# Recognizing a sigma-24 subunit with a helical minibinder

A surface that mixes hydrocarbon with charge poses two problems at once. A binder must cover the nonpolar side chains closely, and it must offer partners to the polar groups that it separates from water. The target here, the ECF-subfamily sigma-24 subunit of RNA polymerase from Marivirga, presents such a surface, with leucine, isoleucine and aromatic residues lying among lysines and arginines. All structures and binding effects described here are a computer model's estimates, and none has been measured.

Target sequence: MKQKLIQQFYQDYQEKLIKFAFALMRSQENAEEAVHNVFRRLWASDKLSEIEKPYPYLIQCTKFEAYAILAQEKKQKEVNLQFLKSEAEEKRLVETNENRLIQLRTAIDSLPPKCKKIMRLKVDDGLTHREISDYLKLSKKTVENQVTIAIKKIKKYLSDH

Starting binder, 86 residues: MKELYRTLFMIAFDSKSEEILELALSILFSNLTPEEASRMANAFFVIMDELDIDDEDAVEAIRQLFSDLSKEDVDLLIDAFLEYRR

Folding the sequences together gives this model.
Amino acid sequence: MKQKLIQQFYQDYQEKLIKFAFALMRSQENAEEAVHNVFRRLWASDKLSEIEKPYPYLIQCTKFEAYAILAQEKKQKEVNLQFLKSEAEEKRLVETNENRLIQLRTAIDSLPPKCKKIMRLKVDDGLTHREISDYLKLSKKTVENQVTIAIKKIKKYLSDH
Amino acid sequence: MKELYRTLFMIAFDSKSEEILELALSILFSNLTPEEASRMANAFFVIMDELDIDDEDAVEAIRQLFSDLSKEDVDLLIDAFLEYRR
Repeated sequence: MKQKLIQQFYQDYQEKLIKFAFALMRSQENAEEAVHNVFRRLWASDKLSEIEKPYPYLIQCTKFEAYAILAQEKKQKEVNLQFLKSEAEEKRLVETNENRLIQLRTAIDSLPPKCKKIMRLKVDDGLTHREISDYLKLSKKTVENQVTIAIKKIKKYLSDH
Repeated sequence: MKELYRTLFMIAFDSKSEEILELALSILFSNLTPEEASRMANAFFVIMDELDIDDEDAVEAIRQLFSDLSKEDVDLLIDAFLEYRR
């Protein structure tokens, strides 16, 4: 009875959980190991009957197993190097993230005039497409088209830099 | 600043851009590396697009994915997600 229930759970969720684990781990082998560890623990416990929402619960378990594997890999690599993140490294991370905001603003500033005006209203003033349509006296379709163009150009800019 | 993050999230969702979502996450969660933010952005899109789950379960799954981060900041992401799904 428990074995059949776990087999059904495995069949229903395994492939989807592996996709999720792969997104976190970028290794098919590690993703499969993480998901197999999830079901191994479910077999060892009585929690299966208590699960009301399978996806949120299994995502939690899969994240835990994925991070455990990644942490062990990082620990092995760090044995050869100093491994604690310093205050200087954290400061550098904050500065890198600030530079990425500057890149976004630069990408917006490089847009054609109509795209740029619309995106500045969205980003700086928080306007919806309807509000922009009303403010600029443009059709809703025109605003939508310009946002699509802008997104495409911003994605290309960020990809190139 | 709430409006900037909401706008970035909405752009990322509409364009399905992992790069824009990664940028938004790295700015919002200042202690994430770009690599960590990229992995979390990829995992977020798996939840949103590939698991075929309802919005209530998706919200809870997103909370579990980001459970180690500030709840107030994760709520900004969740609010944008729910706005997008309407």

In the starting model, binder helices 1 and 2 meet the target around L104, V123 and I151. Helix 3 lies across target F20, A23 and L24, and helix 4 runs past target P56, I59 and K63. Mutations are always in the binder, and each trial is compared with the parent sequence, the best design up to that point.

## Helix 4 and its neighbors

Trial 1 combines E19->A, Q64->M and D68->L, and computed binding goes down sharply. In the parent, binder Q64 hydrogen bonds to target Q60 and D68 forms a salt bridge with target K63, while E19 has no lasting partner. The nonpolar replacements cannot supply these side-chain interactions, but the variant has no reliable modelled placement, so the cause remains uncertain.

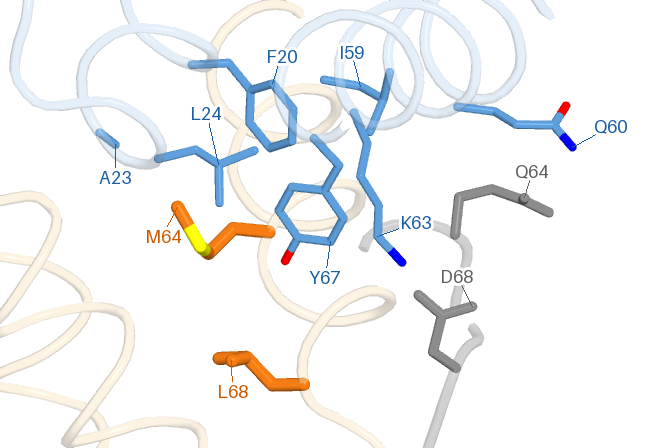
Q64->M and D68->L, laid onto the parent's pose near target Q60 and K63, with old side chains gray, new ones orange and target residues blue. These views use one predicted model apiece and draw its polar contacts as dashes; the discussion ignores those that don't recur across predictions.

Trial 2, with L23->V, D57->E and L65->F, ranks worse. In helix 4, binder E57 adds a contact with target K53, and F65 adds one with target L24 while keeping F20. In helix 2, however, the shorter V23 leaves target R100 and L104 and only grazes L158. Binder R39 also loses its hydrogen bond to the backbone of target L24. These losses may outweigh the gains, and the starting sequence remains the parent.

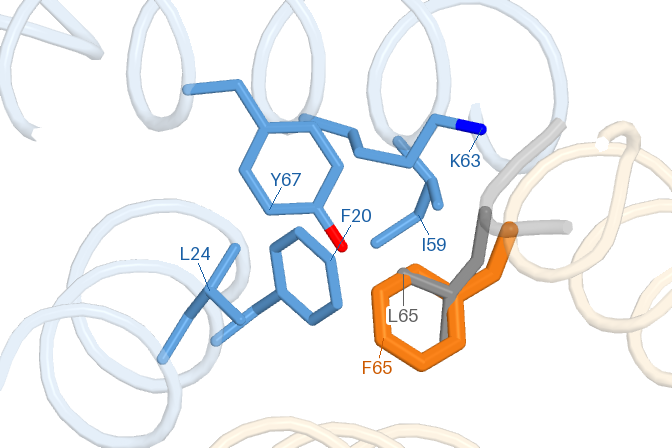
L65->F beside target F20, L24 and K63.

## The faces of helices 1 and 2

Trial 3 introduces L23->F, E35->D and S70->P, which together are expected to enhance affinity. Binder F23 keeps the leucine's contact with target L104 and trades R100 for L158. D35 preserves the salt bridge to target R26, and position 70 has no persistent contact in either form. A broad ring between two leucines is the likeliest source of the gain, consistent with the smaller valine's poorer reach, although neither is tested alone. All three mutations are carried forward.

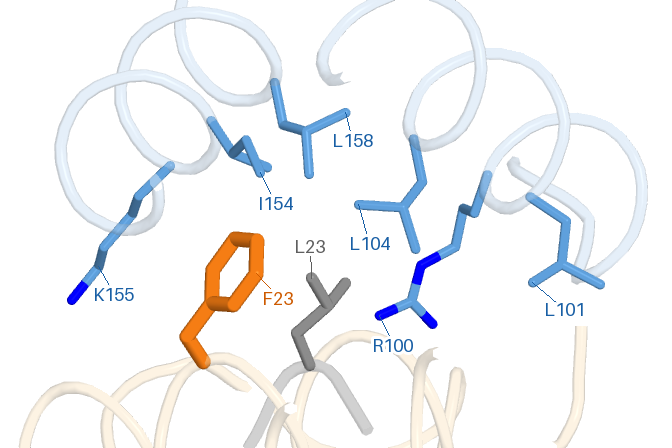
L23->F among target R100, L104 and L158.

Trial 4, comprising E3->L, I11->Y and D68->E, is favored by the calculation. Where binder E3 only brushed target V123, L3 rests against V123 and G126, a sensible nonpolar match. Position 11 moves from target K122 to T148 and I151, and E68 retains the bridge to target K63. Binder E50 and D52 also gain salt bridges to target K16. The credit cannot be divided, and the whole set enters the parent sequence.

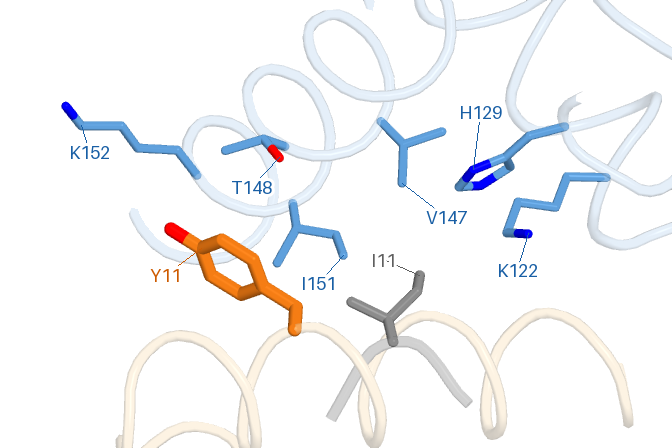
I11->Y with target K122, T148 and I151.

Trial 5 makes L8->V, P34->G and I53->L, and ranks far worse. Shortening binder L8 in helix 1 leaves only a glancing contact with target I151. Binder L53, in a loop, keeps target Y55 but loses K16, while G34, like the proline, has no regular partner. The binder shifts, and its E50 loses the bridge to target K16. These conservative-looking changes seem to disturb the overall fit, and none is kept.

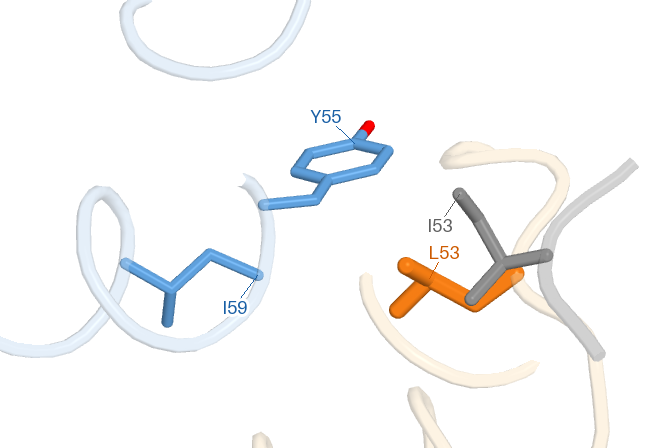
I53->L near target Y55 and I59, with the old binder laid onto the new pose.

## Helix 3 and the adjoining loops

Trial 6 is the single mutation R39->D, predicted to be very harmful. Binder R39 lies against target L24 and R26 and hydrogen bonds to the L24 backbone, despite the like charge nearby. Aspartate forms a salt bridge with R26, but the backbone bond disappears, as does binder D35's own bridge to R26. The new ion pair thus appears merely to replace an existing one, at the cost of the arginine's reach and hydrogen bonding. R39 stays.

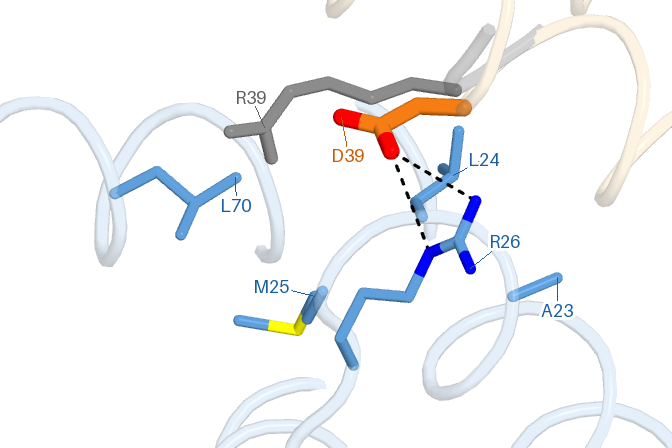
R39->D beside target L24 and R26.

In trial 7, P34->D is predicted to be harmless, with no clear benefit. Proline has no steady partner, and aspartate only skims target R100. Opposite charges at an exposed edge probably gain little over their interactions with water. The contact between binder L8 and target I151 also lapses, apparently without cost. The parent is unchanged.

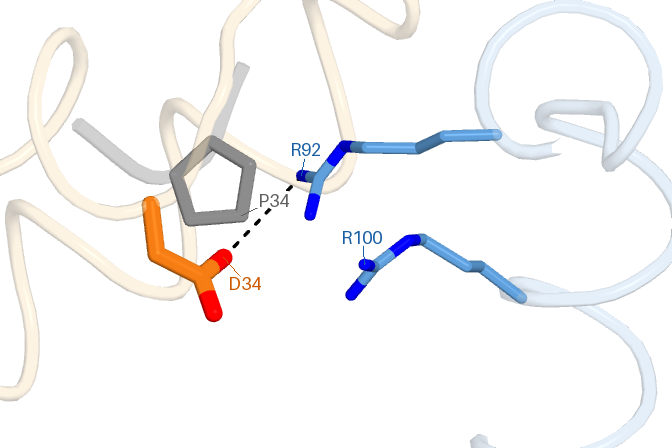
P34->D with target R92 and R100.

With M1->A, S30->P and L65->R in trial 8, computed binding falls steeply. In the parent, binder M1 lightly touches target L101 and L104, S30 grazes target N97, and L65 sits against target F20. Putting arginine beside that ring and the positive target K63 could be costly, but the model cannot place this variant with confidence, so no single mutation can be blamed.

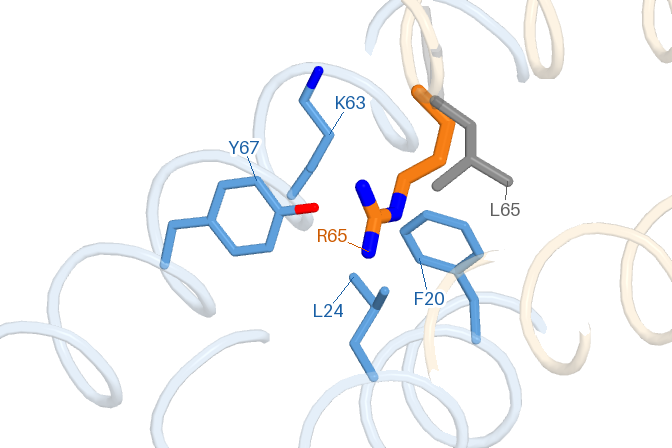
L65->R laid onto the parent's pose near target F20, L24 and K63.

Trial 9 joins Y11->L, P34->H and R39->H, and is strongly disfavored. Binder L11 keeps target I151 and exchanges T148 for M119, while H34 scarcely reaches target R100. H39 preserves the hydrogen bond to the target L24 backbone, so that bond alone does not rescue a design. The pose shifts and, as in trial 6, binder D35 loses target R26. Arginine may help to organize this region, though the accompanying mutations blur the comparison.

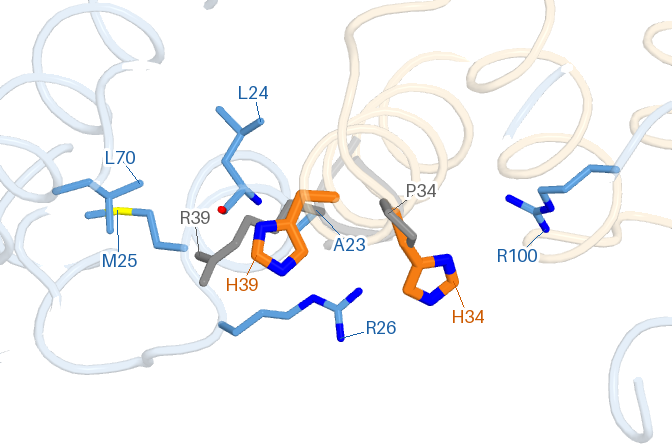
R39->H and P34->H with target L24, R26 and R100.

## Charges and close contacts along helices 1 to 3

Trial 10 tests E19->K alone, which is expected to reduce affinity. Although unpartnered in the starting model, binder E19 in helix 2 now forms a salt bridge with target K155. Lysine gives this up for faint contacts with target L158 and S159. The broken ion pair and a positive charge near K155 offer a plausible explanation, and the glutamate is retained.

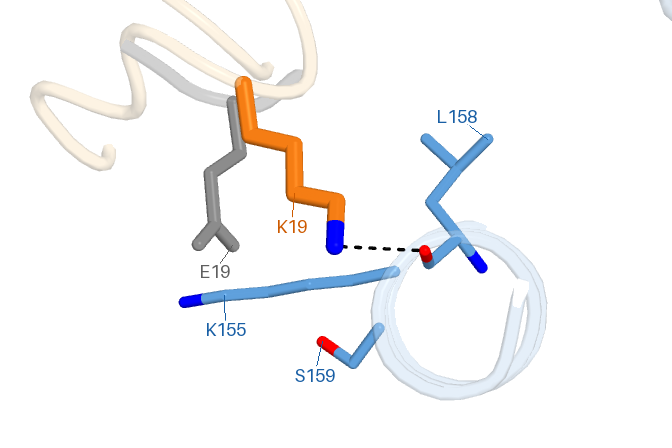
E19->K near target K155, L158 and S159.

Trial 11, with L4->M, S38->E and N42->W, ranks far below the parent. Binder M4 keeps target V123 and swaps L104 for L101. E38 loses the serine's hydrogen bond to target R26 and hardly meets that residue, despite their opposite charges. W42 contacts target A23 just as asparagine did, so its bulk finds no new partner. The lost hydrogen bond is one candidate for the decline.

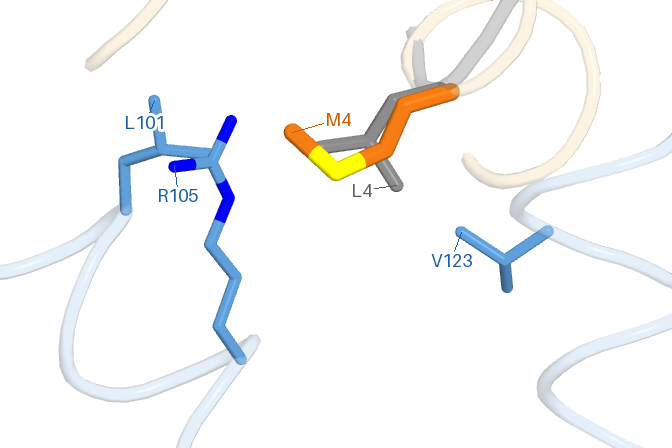
L4->M among target L101, R105 and V123, with the old binder laid onto the new pose.

## The approach to helix 4

In trial 12, I53->L, D57->L and L65->Y are predicted to be severely harmful. In the parent, binder I53 contacts target K16 and Y55, D57 lies against target P56, and L65 meets target F20. No dependable complex emerges, so there are no new contacts to explain the result. Each replacement tried at position 65 belongs to a poorer design, but always in company with other mutations.

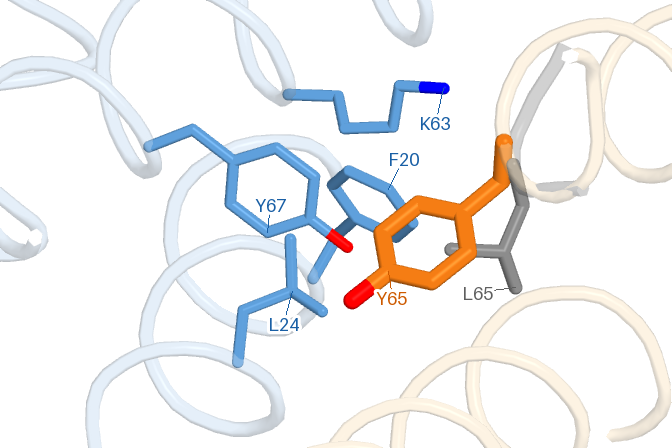
L65->Y laid onto the parent's pose beside target F20, L24 and K63.

Trial 13 brings together L8->V, N31->L and D57->Y, and computed binding again drops greatly. Binder L8 had met target I151 and D57 target P56, while the loop residue N31 had no stable partner. The variant's position is too uncertain to interpret. Tyrosine can stack well on proline, but nothing here supports such a pairing, and the parent sequence stands.

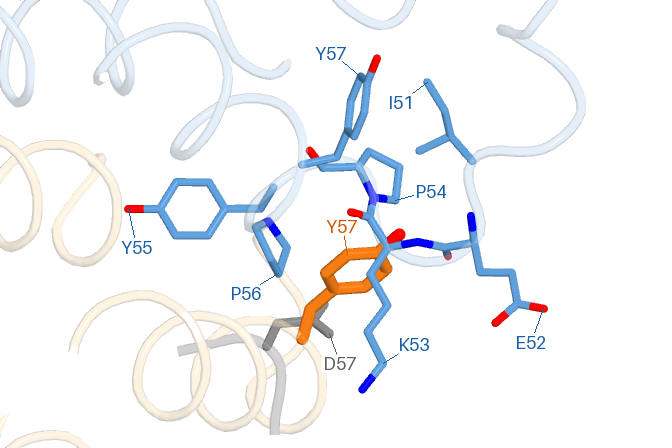
D57->Y laid onto the parent's pose near target K53, Y55 and P56.

## Position 11 and the loop after helix 4

Trial 14 makes only Y11->D and ranks better. The tyrosine had rested on target T148 and I151. In a shifted pose, aspartate forms a salt bridge with target K122, contacts T128, and hydrogen bonds to both the side chain and backbone of H129. Binder R6 gains a hydrogen bond to the target G126 backbone, and T7 settles against target G126 and L127. A short carboxylate with well-placed donors around it seems to suit this region better than a large ring, and D11 joins the parent sequence.

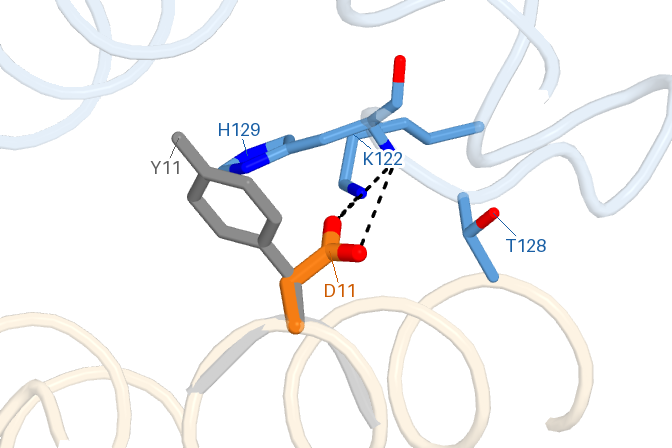
Y11->D with target K122, T128 and H129, the old binder laid onto the new pose.

Trial 15 combines D11->I, I27->F and S30->E, and is expected to reduce affinity substantially. Binder F27 makes fuller contact with target R100, L104 and L158 than isoleucine did. E30 hydrogen bonds to the backbone of target N97, the residue that serine also engaged. I11 meets target M119, K122 and V147 but forfeits the aspartate's polar bonds, and binder R6 releases target G126. Given trial 14, losing this network is the most likely cause, and the mutations are discarded.

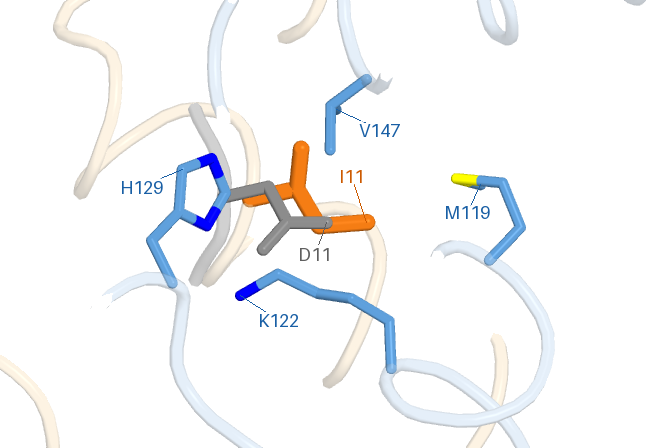
D11->I near target M119, K122, H129 and V147, with the old binder laid onto the new pose.

Trial 16, E68->N, leaves computed binding essentially level. The salt bridge to target K63 dwindles to a marginal contact, so this loop's ion pair appears dispensable. That also makes its loss an unlikely sole explanation for trial 1. The parent keeps E68.

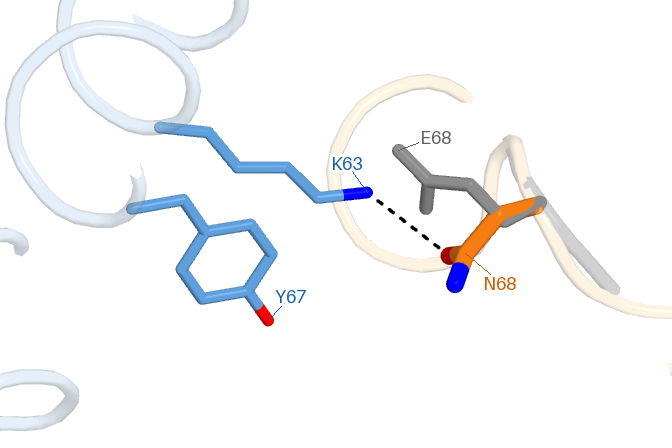
E68->N beside target K63 and Y67.

## The assembled interface

The best design is that of trial 14. It carries E3->L, I11->D, L23->F, E35->D, S70->P and D68->E, has a confidently predicted interface, and ranks far better than the start.

Final sequence: MKLLYRTLFMDAFDSKSEEILEFALSILFSNLTPDEASRMANAFFVIMDELDIDDEDAVEAIRQLFSELPKEDVDLLIDAFLEYRR

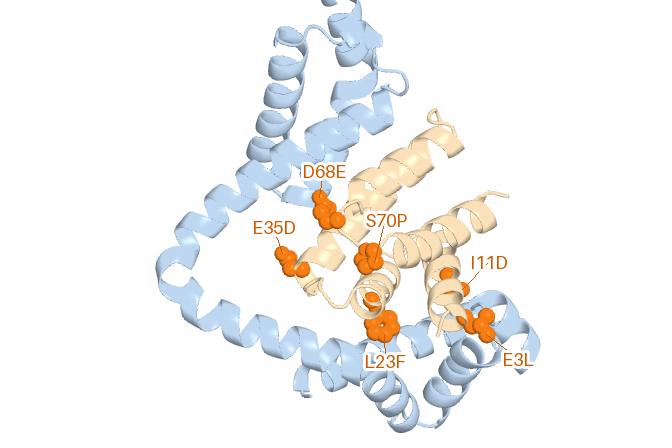
The final complex, with the target pale blue, the binder pale orange and side chains that differ from the start as orange spheres.

The predictions favor a binder that pairs nonpolar coverage with precisely placed polar groups. The clearest preferences, each isolated by a single mutation, are aspartate over tyrosine at position 11, facing target K122 and H129; arginine over aspartate at 39, along target L24 and R26; and glutamate over lysine at 19, near target K155 when tested.

Evidence from combined mutations supports leucine at binder position 3, a small hydrogen-bonding serine at 38, and phenylalanine at 23, which finally lies against target I151, I154 and K155. Binder A43, V46, I47 and L65 provide aliphatic cover for target F20, while I53, D57 and A61 sit along target Y55 and P56. Positions 34 and 68 tolerate the single changes tried.

The calculations discourage trading the polar network at position 11 for hydrocarbon, and designs that shrink L8 or F23's predecessor leucine, or add bulk at 42, 57 or 65, all rank worse. They also caution against choosing a residue by charge alone: on this target, an acid appears most useful where it reaches a partner without displacing interactions already in place.